The target is a phage transcriptional regulator from Megasphaera, and the sequence used here may represent a single domain of it. The site is a largely helical surface that mixes aromatic and aliphatic side chains with polar and charged ones. The binder is a 93-residue miniprotein that meets this surface mainly with two β-strands and its second helix.

Target sequence: MTSTEYLKLVYESEEKANMLLKEISQIQHDLLALNAIDYEKPRVSGGNGRNAMEDRIIGFLDKRDQMLREYLQTVNRPWEFKKLVECMDDERMQAIMKRHYLWHETWEKACEGICSDSWLRRKENGLRAQALEEFDKIFKKNKISSC

Starting binder sequence: MKKRPYLFTNFDPDTGEIKEVEFDGDPTKEMKKLYKRLADLANKLIRKRRGRNREKDLDALLDALIVLKQYNKMDSEELKKAIKELEKELKEA

Folding the sequences together gives this model.
């Protein structure tokens, strides 16, 4: 996984976490509905109908557990990101990385108050490029799980 | 109005336990205490889940995780109410 791909995961992590919780809640609701149906089934069959219902329930449980694991990994991304950013020597680079990726400020706004004149707006783009380059070096040294 | 601090939560991906809670920014002492209390309650529910029936304790865990993720959207009174409800869930479990 590239540092650019990782930073996208960090940027999207809050929205993805909210979506995962909504989906896990829906699976939990569906499991309760399936269990209610199972109480109403006759127990006469040779297992064909019962086995199919049991397979559906197991499938929902497996999907729920997978999504919960994905949720935990997703909400850990900002923690991992913070630890990597804290390895940067320049506090200005740390600040703009947090402002953009955690607070979703535009790069222009994230650099506000750090660059004070119009020549520095051009250097503002350079500060972004320097921060991303330094982050890439730190990211490659620390080997982050992509899954 | 000041921007609320960013809440960082570090989970163990295998157990779901909250290993660490940190803030970036300046939380009030009251908000910091409330979120630490919430993390403690969530961990108690998580530990119960590992030892017993997962279906009931999963709902309590999801509720705690939702509150932790939405700290920016809750004032202190809403957070106190959510913690009180989680304490009830812990007693009933």
């Amino acid at each position: 996984m590239t540092s650019t791909e990782y930073l996208k995961l960090v940027y999207e992590s809050e929205e993805k976490a909210n979506m995962l919780l909504k989906e896990i809640s829906q699976i939990q609701h569906d499991l309760l509905a399936l269990n209610a149906i199972d109480y109403e089934k006759p127990r006469v069959s040779g297992g064909n109908g019962r086995n199919a219902m049991e397979d559906r329930i197991i499938g929902f449980l497996d999907k729920r557990d997978q999504m919960l694991r994905e949720y935990l990994q997703t909400v850990n991304r900002p923690w991992e990101f913070k630890k990597l950013v804290e390895c940067m020597d320049d506090e200005r680079m740390q600040a703009i990385m947090k402002r953009h990726y955690l607070w979703h400020e535009t790069w222009e706004k994230a650099c506000e108050g750090i660059c004070s004149d119009s020549w520095l707006r051009r250097k503002e783009n350079g500060l972004r490029a320097q921060a991303l380059e330094e982050f890439d070096k730190i990211f490659k040294k620390n080997k982050i799980s992509s899954c | 109005m000041k921007k609320r601090p960013y809440l960082f939560t570090n989970f163990d991906p295998d157990t779901g336990e909250i290993k660490e809670v940190e803030f970036d920014g300046d939380p009030t002492k009251e908000m910091k205490k409330l979120y630490k209390r919430l993390a403690d309650l969530a961990n108690k529910l998580i530990r119960k889940r590992r030892g017993r029936n997962r279906e009931k304790d999963l709902d309590a865990l999801l509720d705690a995780l939702i509150v932790l993720k939405q700290y920016n959207k809750m004032d202190s009174e809403e957070l106190k109410k959510a913690i009180k409800e989680l304490e009830k869930e812990l007693k009933e479990a």

All structures and changes in binding described here are computed, and none has been measured. Each mutant is made from the best design so far, called the current lead, and is compared with it. Mutations are always in the binder.

The first mutation is Glu20Leu, in the second strand. In silico, affinity falls far below that of the starting design. Glu20 lies against the target's Trp79, and leucine might seem a natural partner for an indole ring. The mutant, however, yields no reliable model of the complex, so there are no new contacts from which to explain the loss. The glutamate stays.

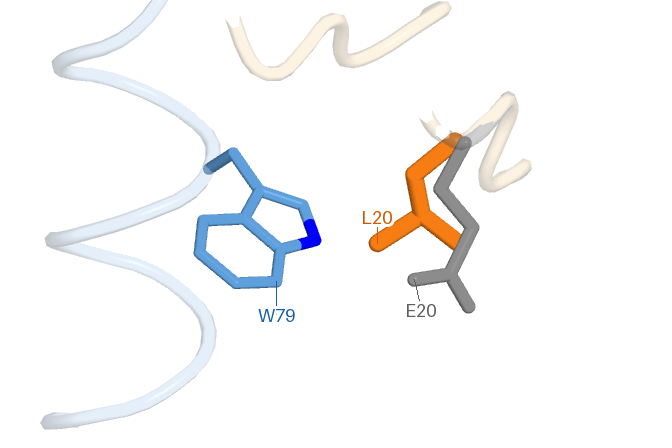
Glu20Leu beside target Trp79, with the old side chain in gray, the new one in orange and the target's residues in blue. Here and below, any dashes link polar atoms that lie close in one sampled model; the discussion ignores those that don't recur across predictions.

Tyr6Gln alters the first strand. According to the prediction, this mutant binds better than the starting design. The tyrosine rests on the target's Pro78, Leu102 and Trp103, whereas the glutamine keeps only Trp103. The binder's Lys3 also loses its salt bridge to target Glu105, and its Asp24 parts from target Lys98. These losses do not account for a gain, and they warn against judging a design by the extent of its contacts. The mutant becomes the current lead.

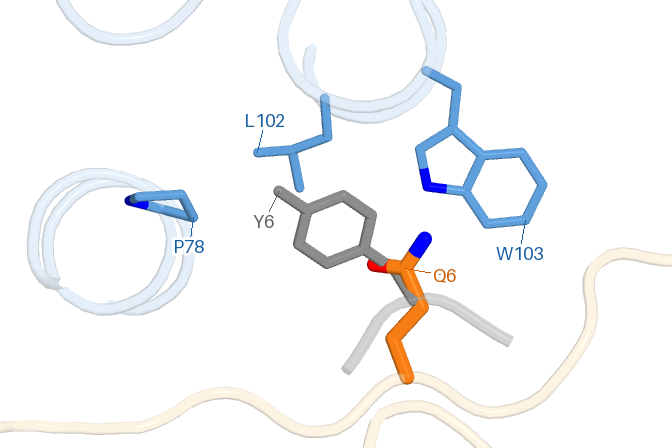
Tyr6Gln with target Pro78, Leu102 and Trp103.

In the double mutant Glu22Trp/Glu55Trp, predicted recognition of the target is much poorer than in the current lead. Glu22, in the second strand, forms salt bridges with the target's Lys82 and Lys83. Glu55, in the second helix, pairs with target Arg64 and makes a backbone hydrogen bond with target Gln28. No dependable pose emerges for the mutant. Replacing both carboxylates with bulky neutral rings plausibly costs the charge pairing, but the damage cannot be assigned to either position, and the pair is discarded.

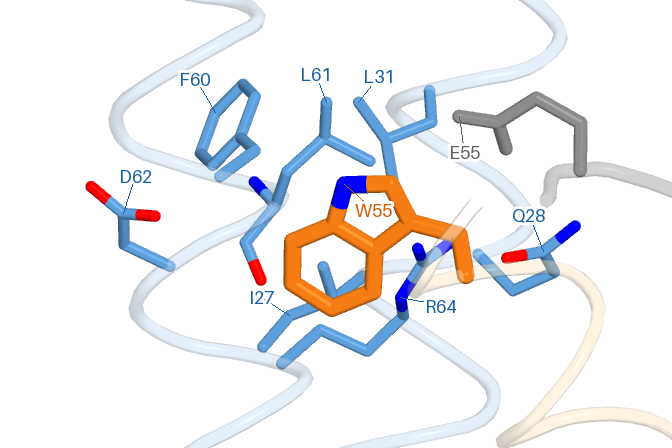
Glu55Trp, overlaid on the current lead's pose, among target residues including Gln28, Leu31, Phe60 and Arg64.

Next comes Leu62His, in the second helix. This binder is expected to bind more weakly than the current lead. Leucine sits against the target's Ile24 and Gln28, while histidine only grazes Ile24 and Ser25. The binder's Leu65 picks up target Leu72, but its Glu55 loses the hydrogen bond with Gln28. A flat, polar ring probably fits this partly nonpolar patch less well than a branched aliphatic side chain, and Leu62 is retained.

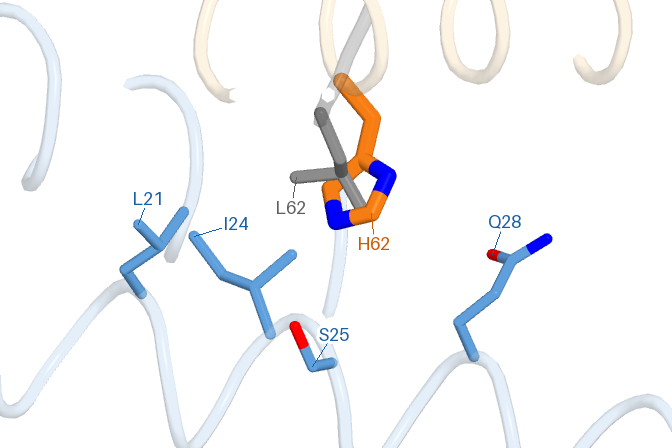
Leu62His with target Leu21, Ile24, Ser25 and Gln28.

With Thr9Leu, in the first strand, computed affinity declines relative to the current lead. Both side chains merely brush the target's Val75, Asn76 and Trp79, so the larger one adds no real packing, and the hydrogen bond between binder Glu55 and target Gln28 disappears. The local contacts offer little explanation. One possibility is that threonine, whose β-branched side chain favors an extended backbone, supports the strand better. It is kept.

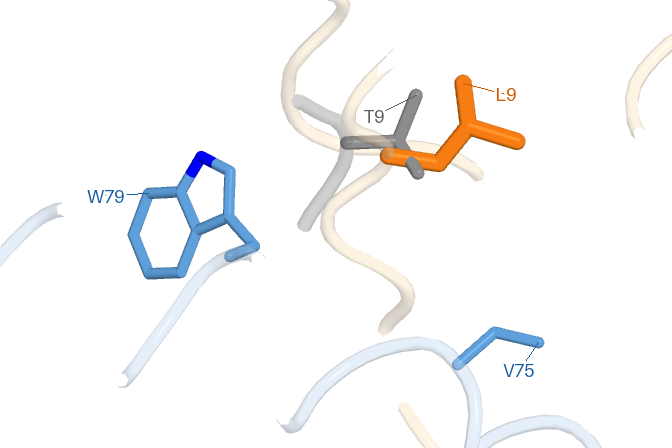
Thr9Leu near target Val75 and Trp79.

Leu58Phe and Lys69Asn are made together in the second helix. The prediction is that this mutant binds better than the current lead. Leu58 reaches only the target's Arg64, whereas phenylalanine spans Ile24, Gln28 and Arg64. Lys69 leans on target Asn18, while the shorter asparagine hydrogen-bonds to it and also lies against target Leu21. The binder's Leu62 gains target Ser25, although Glu55 gives up its hydrogen bond with Gln28. Broader packing and a well-placed amide could each help, and their shares cannot be separated. Both mutations are carried forward.

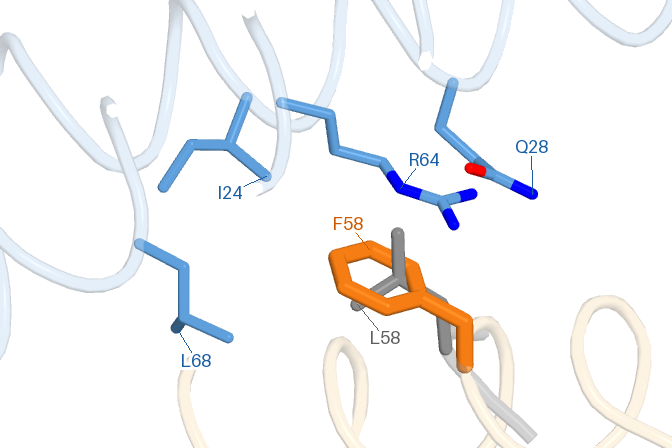
Leu58Phe with target Ile24, Gln28, Arg64 and Leu68.

In the Arg54Phe mutant, modelled recognition is about equal to that of the current lead. Position 54 is in a loop, and neither arginine nor phenylalanine makes lasting contact with the target. Even a drastic change of chemistry can evidently matter little when the side chain has no partner. The lead is unchanged.

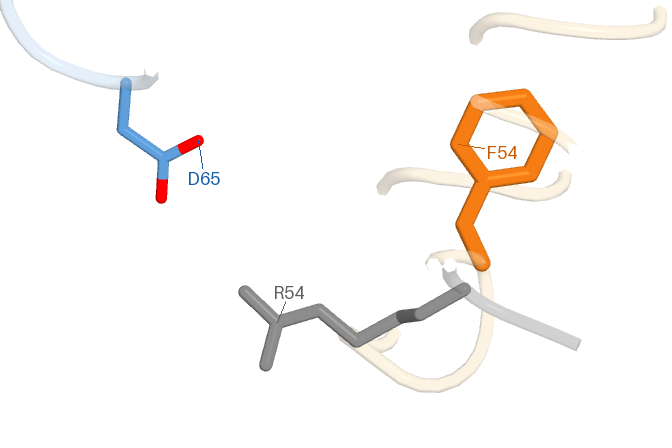
Arg54Phe with target Asp65.

The following mutant combines Arg4Pro, Glu22Asn, Arg54Tyr and Leu65Ala. It is predicted to bind far more weakly than the current lead. The two arginines are loop residues without stable target contacts. Asparagine at 22, by contrast, removes the charge that pairs with the target's Lys82 and Lys83, and alanine at 65 removes most of the side chain that rests on target Tyr71. These are the more obvious suspects, though proline could also disturb the backbone. With no trustworthy pose and four simultaneous changes, the cause remains open, and none is adopted.

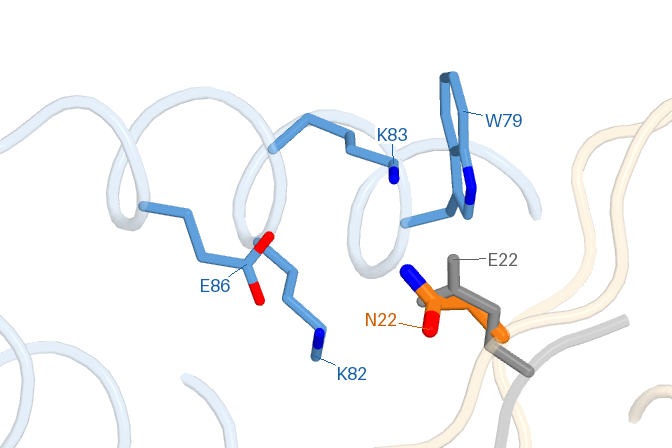
Glu22Asn with target Trp79, Lys82, Lys83 and Glu86.

Phe11His returns to the first strand. In silico, affinity improves over the current lead. Histidine preserves the packing on the target's Leu72 and the backbone hydrogen bond with Asn76, but lets go of Val75. Elsewhere in the binder, Asn10 gains a hydrogen bond to target Asn76, Glu22 settles against Lys82, and Asp24 recovers its salt bridge to Lys98. The smaller, more polar ring may allow the strands to seat more favorably while still covering the leucine. This mutant is the new lead.

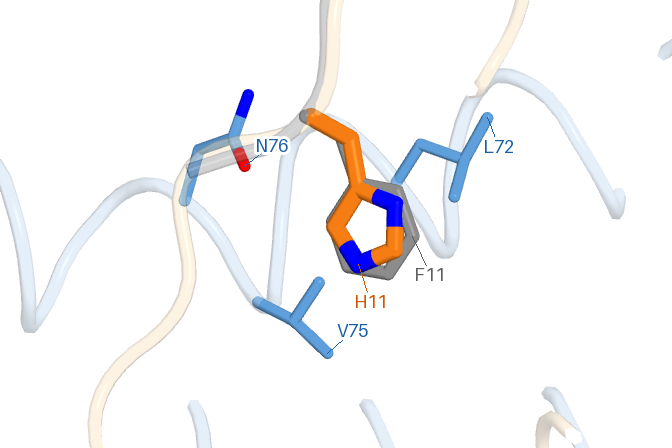
Phe11His with target Leu72, Val75 and Asn76.

According to the prediction, Pro5Tyr binds much as the current lead does. The proline, in the loop before the first strand, has no persistent target contact, and tyrosine only skims the target's Trp103. The binder's Gln6 gains a hydrogen bond to the backbone of target Leu102, while its Glu22 no longer packs against Lys82. These small shifts bring no clear benefit, and the mutation is not taken up.

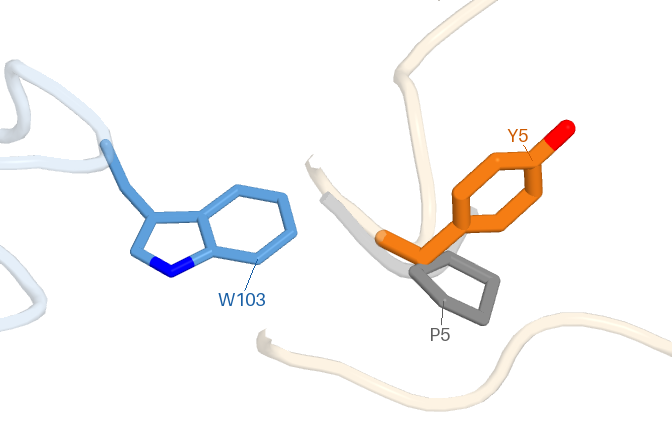
Pro5Tyr beside target Trp103.

With Lys3Arg, in the same loop, predicted recognition matches that of the current lead. The lysine has no regular partner here. Arginine lies against the target's Arg99 and Trp103 and forms a salt bridge with Glu105, but it also brings its positive charge close to that of Arg99. Attraction and repulsion may roughly cancel, and the lead stays as it is.

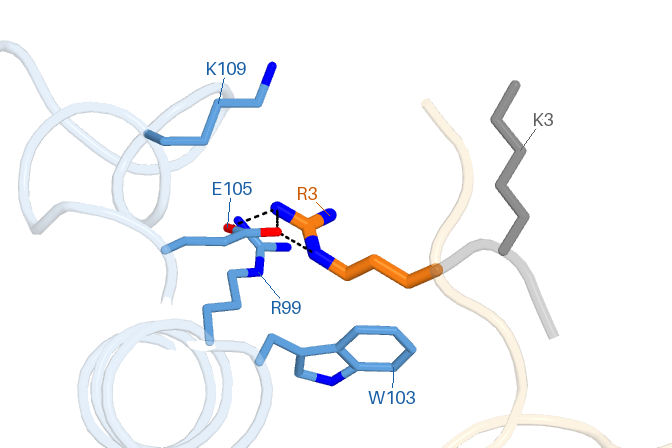
Lys3Arg with target Arg99, Trp103, Glu105 and Lys109.

Phe8Tyr adds a hydroxyl group to a ring in the first strand. This binder is expected to bind about as strongly as the current lead. Either ring nestles among the target's Pro78, Trp79, Lys82 and Leu102, and the only addition is a contact between binder Lys3 and target Trp103. The shared aromatic ring appears to do the work, with the hydroxyl tolerated but unrewarded. Phe8 remains.

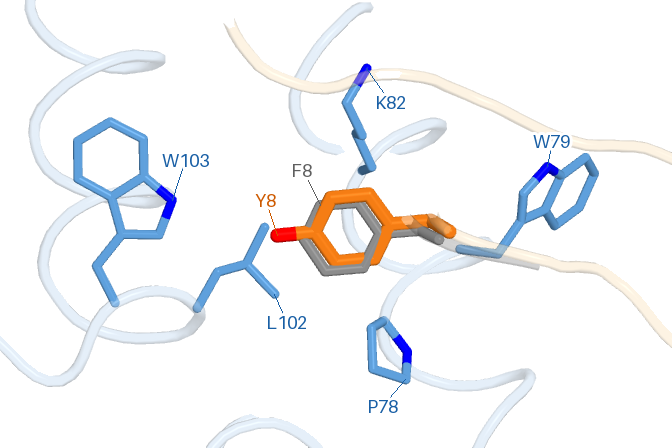
Phe8Tyr with target Pro78, Trp79, Lys82, Leu102 and Trp103.

For Glu20Ile, computed affinity is on par with the current lead. Isoleucine lies on the target's Trp79 as glutamate does. The binder's Glu22 gains a hydrogen bond to Trp79 and draws away from target Glu86, but loses its packing on Lys82. A negative charge is therefore not essential at position 20 in this lead. The contrast with leucine may reflect isoleucine's greater preference for strands, or simply the different background. Glu20 is kept.

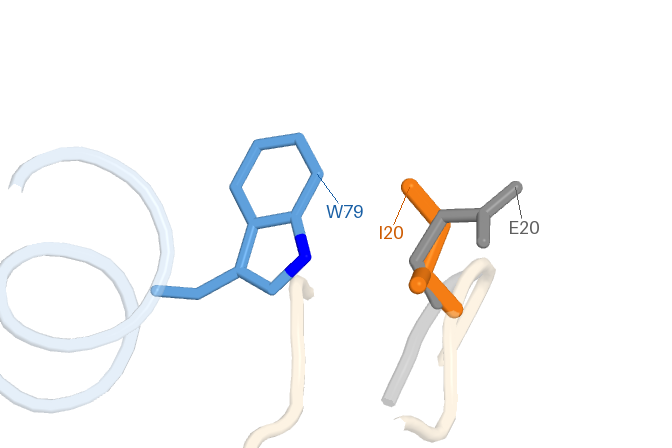
Glu20Ile beside target Trp79.

Lys3Arg, Pro5Tyr, Asp24Glu and Asp59Asn are now combined. According to the prediction, the mutant binds better than the current lead. Arg3 this time forms a salt bridge with the target's Glu14, Tyr5 skims Trp103, and the binder's Gln6 hydrogen-bonds to the backbone of target Leu102. In the second helix, Asn59 keeps the hydrogen bond that aspartate makes with target Gln28, without the charge.

The most extensive change in contacts is at position 24, in the second strand. Aspartate touches target Lys82 and pairs with Lys98. Glutamate, longer by one methylene group, pairs with both lysines and packs against them, Leu102 and Trp103, although it comes near the like charge of Glu86. Since Lys3Arg and Pro5Tyr each make little difference alone, the gain probably involves position 24, position 59 or the combination. All four mutations enter the lead.

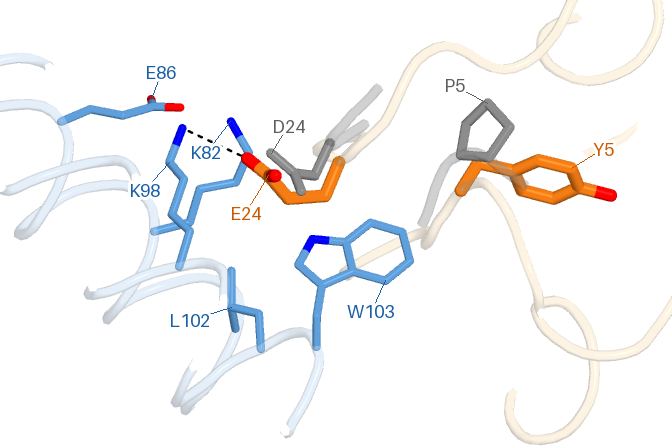
Asp24Glu and Pro5Tyr with target Lys82, Glu86, Lys98, Leu102 and Trp103.

In the Lys73Arg mutant, modelled recognition is no different from that of the current lead. This lysine of the second helix hardly reaches the target's Glu14, whereas arginine forms a salt bridge with it. Exposed ion pairs often yield little because both partners must shed water, and Glu14 already has the binder's Arg3 as a partner in the lead. Either factor could explain the result, and Lys73 stays.

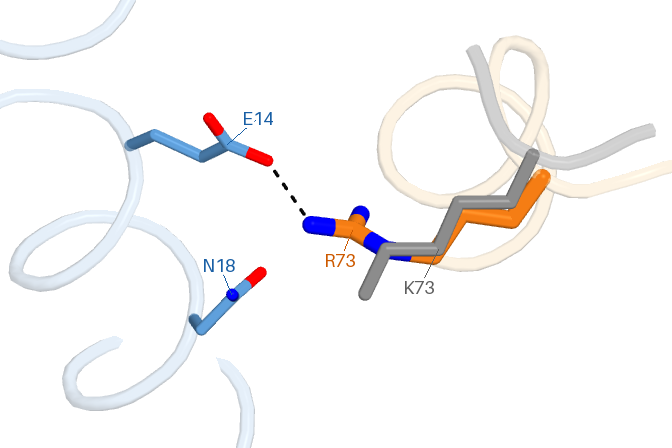
Lys73Arg with target Glu14 and Asn18.

His11Glu puts an acid in the first strand. This binder is predicted to bind far more weakly than the current lead. The backbone hydrogen bond with the target's Asn76 survives, but the packing on Leu72 is lost. The binder's Glu22 and Glu24 also lose their packing on target Lys83 and Trp103, respectively. A carboxylate seems a poor substitute for a ring beside this nonpolar patch, and it is not adopted.

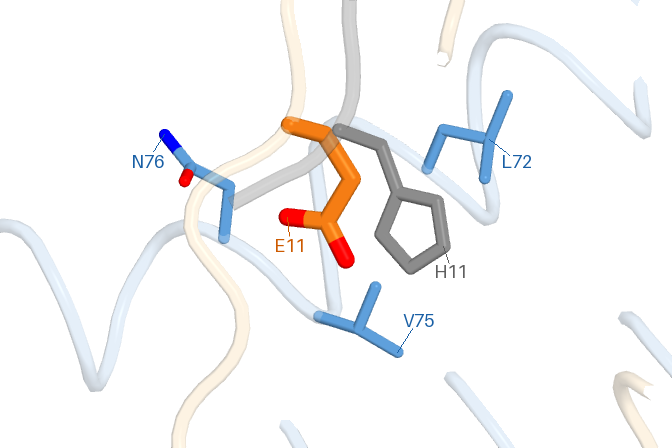
His11Glu with target Leu72, Val75 and Asn76.

His11Phe restores the original residue. In silico, affinity declines relative to the current lead. Phenylalanine keeps the backbone hydrogen bond and covers more of the target, touching Val75 and Asn76 as well as Leu72, while the binder's Glu22 loses its packing on target Lys83. Histidine is thus preferred in two backgrounds and is retained. Taken together, the mutants suggest that this position suits a compact ring, and that extra hydrophobic contact is no advantage.

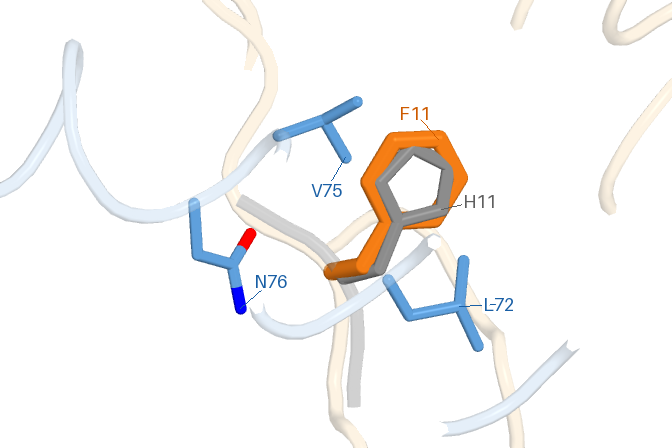
His11Phe with target Leu72, Val75 and Asn76.

Thr9Leu is tested again in this background. The prediction is that it binds worse than the current lead. As before, both residues make only glancing contact with the target's Val75, Asn76 and Trp79. This time the binder's Glu22 loses packing on target Lys83, and its Glu24 loses the salt bridge to Lys82. A repeated penalty accompanied by losses elsewhere is consistent with an indirect role for threonine in positioning the strands, so it stays.

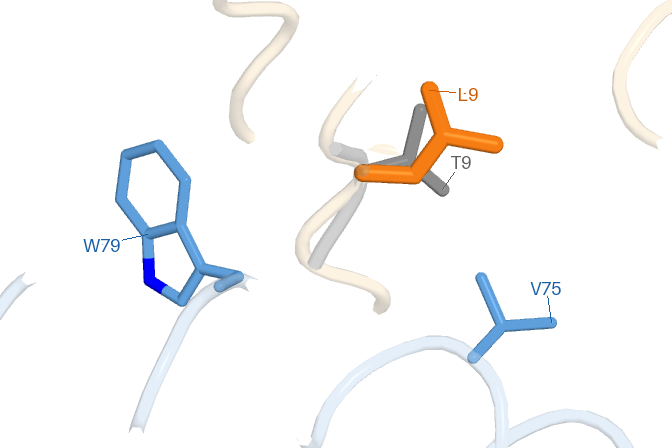
Thr9Leu near target Val75 and Trp79.

With the reversion Gln6Tyr, predicted recognition is about equal to that of the current lead. Glutamine hydrogen-bonds to the backbone of the target's Leu102 and rests on Trp103. Tyrosine trades that bond for wider packing across Glu14, Pro78, Leu102 and Trp103, while the binder's Glu22 loses packing on Trp79 and Lys83, and its Glu24 on Lys82. Glutamine's earlier advantage thus appears to depend on the rest of the sequence. The lead keeps Gln6.

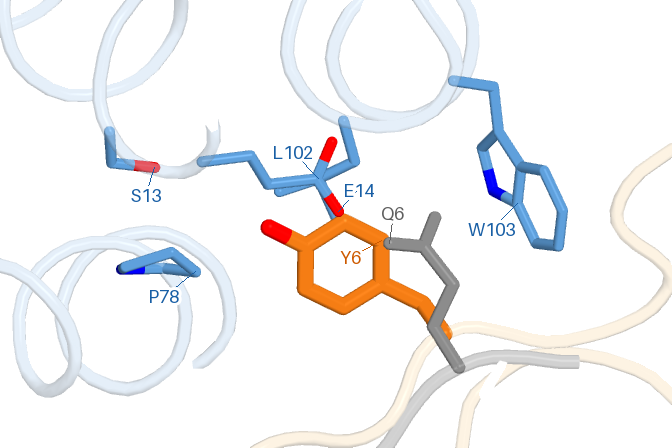
Gln6Tyr with target Ser13, Glu14, Pro78, Leu102 and Trp103.

The best design overall is therefore the lead carrying Lys3Arg, Pro5Tyr, Tyr6Gln, Phe11His, Asp24Glu, Leu58Phe, Asp59Asn and Lys69Asn. It is predicted to bind far better than the starting design, and its interface is modelled with confidence.

Final binder sequence: MKRRYQLFTNHDPDTGEIKEVEFEGDPTKEMKKLYKRLADLANKLIRKRRGRNREKDFNALLDALIVLNQYNKMDSEELKKAIKELEKELKEA

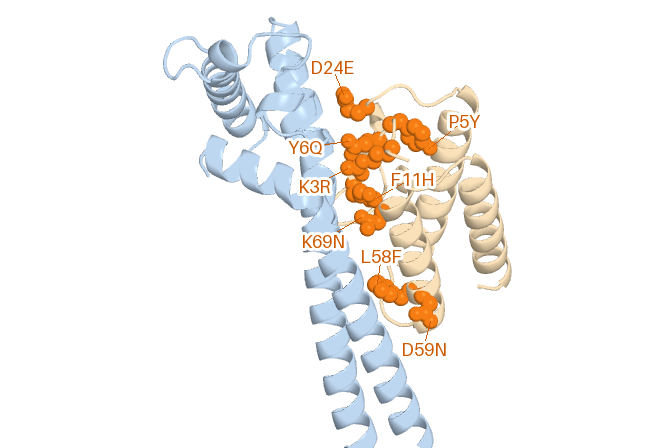
The whole final complex, with the target in pale blue, the binder in pale orange and the side chains that differ from the start as orange spheres.

On the binder's strands, the predictions favor an aromatic ring at position 8, against the target's Pro78, Trp79 and Leu102, and histidine at 11, against Leu72 with a backbone hydrogen bond to Asn76. The neighboring Asn10 also engages Asn76 and Trp79. Position 6 accepts glutamine or tyrosine against target Trp103 in the final background, and position 20 accepts glutamate or isoleucine against Trp79 in the lead where the two are compared. Glutamates at 22 and 24 complement the target's Lys82, Lys83 and Lys98, although neither is tested alone.

On the helix, the favored design has nonpolar side chains at 58, 62 and 65, covering the target's Ile24, Arg64 and Tyr71, and asparagines at 59 and 69 that hydrogen-bond to its Gln28 and Asn18. Of these, only Leu62 is supported by a single mutation.

The predictions argue against glutamate at 11, histidine at 62 and leucine at 9, and they call for caution with leucine at 20 and with combinations that remove Glu22. Single changes at the periphery, at positions 3, 5, 54 and 73, bring no clear predicted gain, even when they add a salt bridge.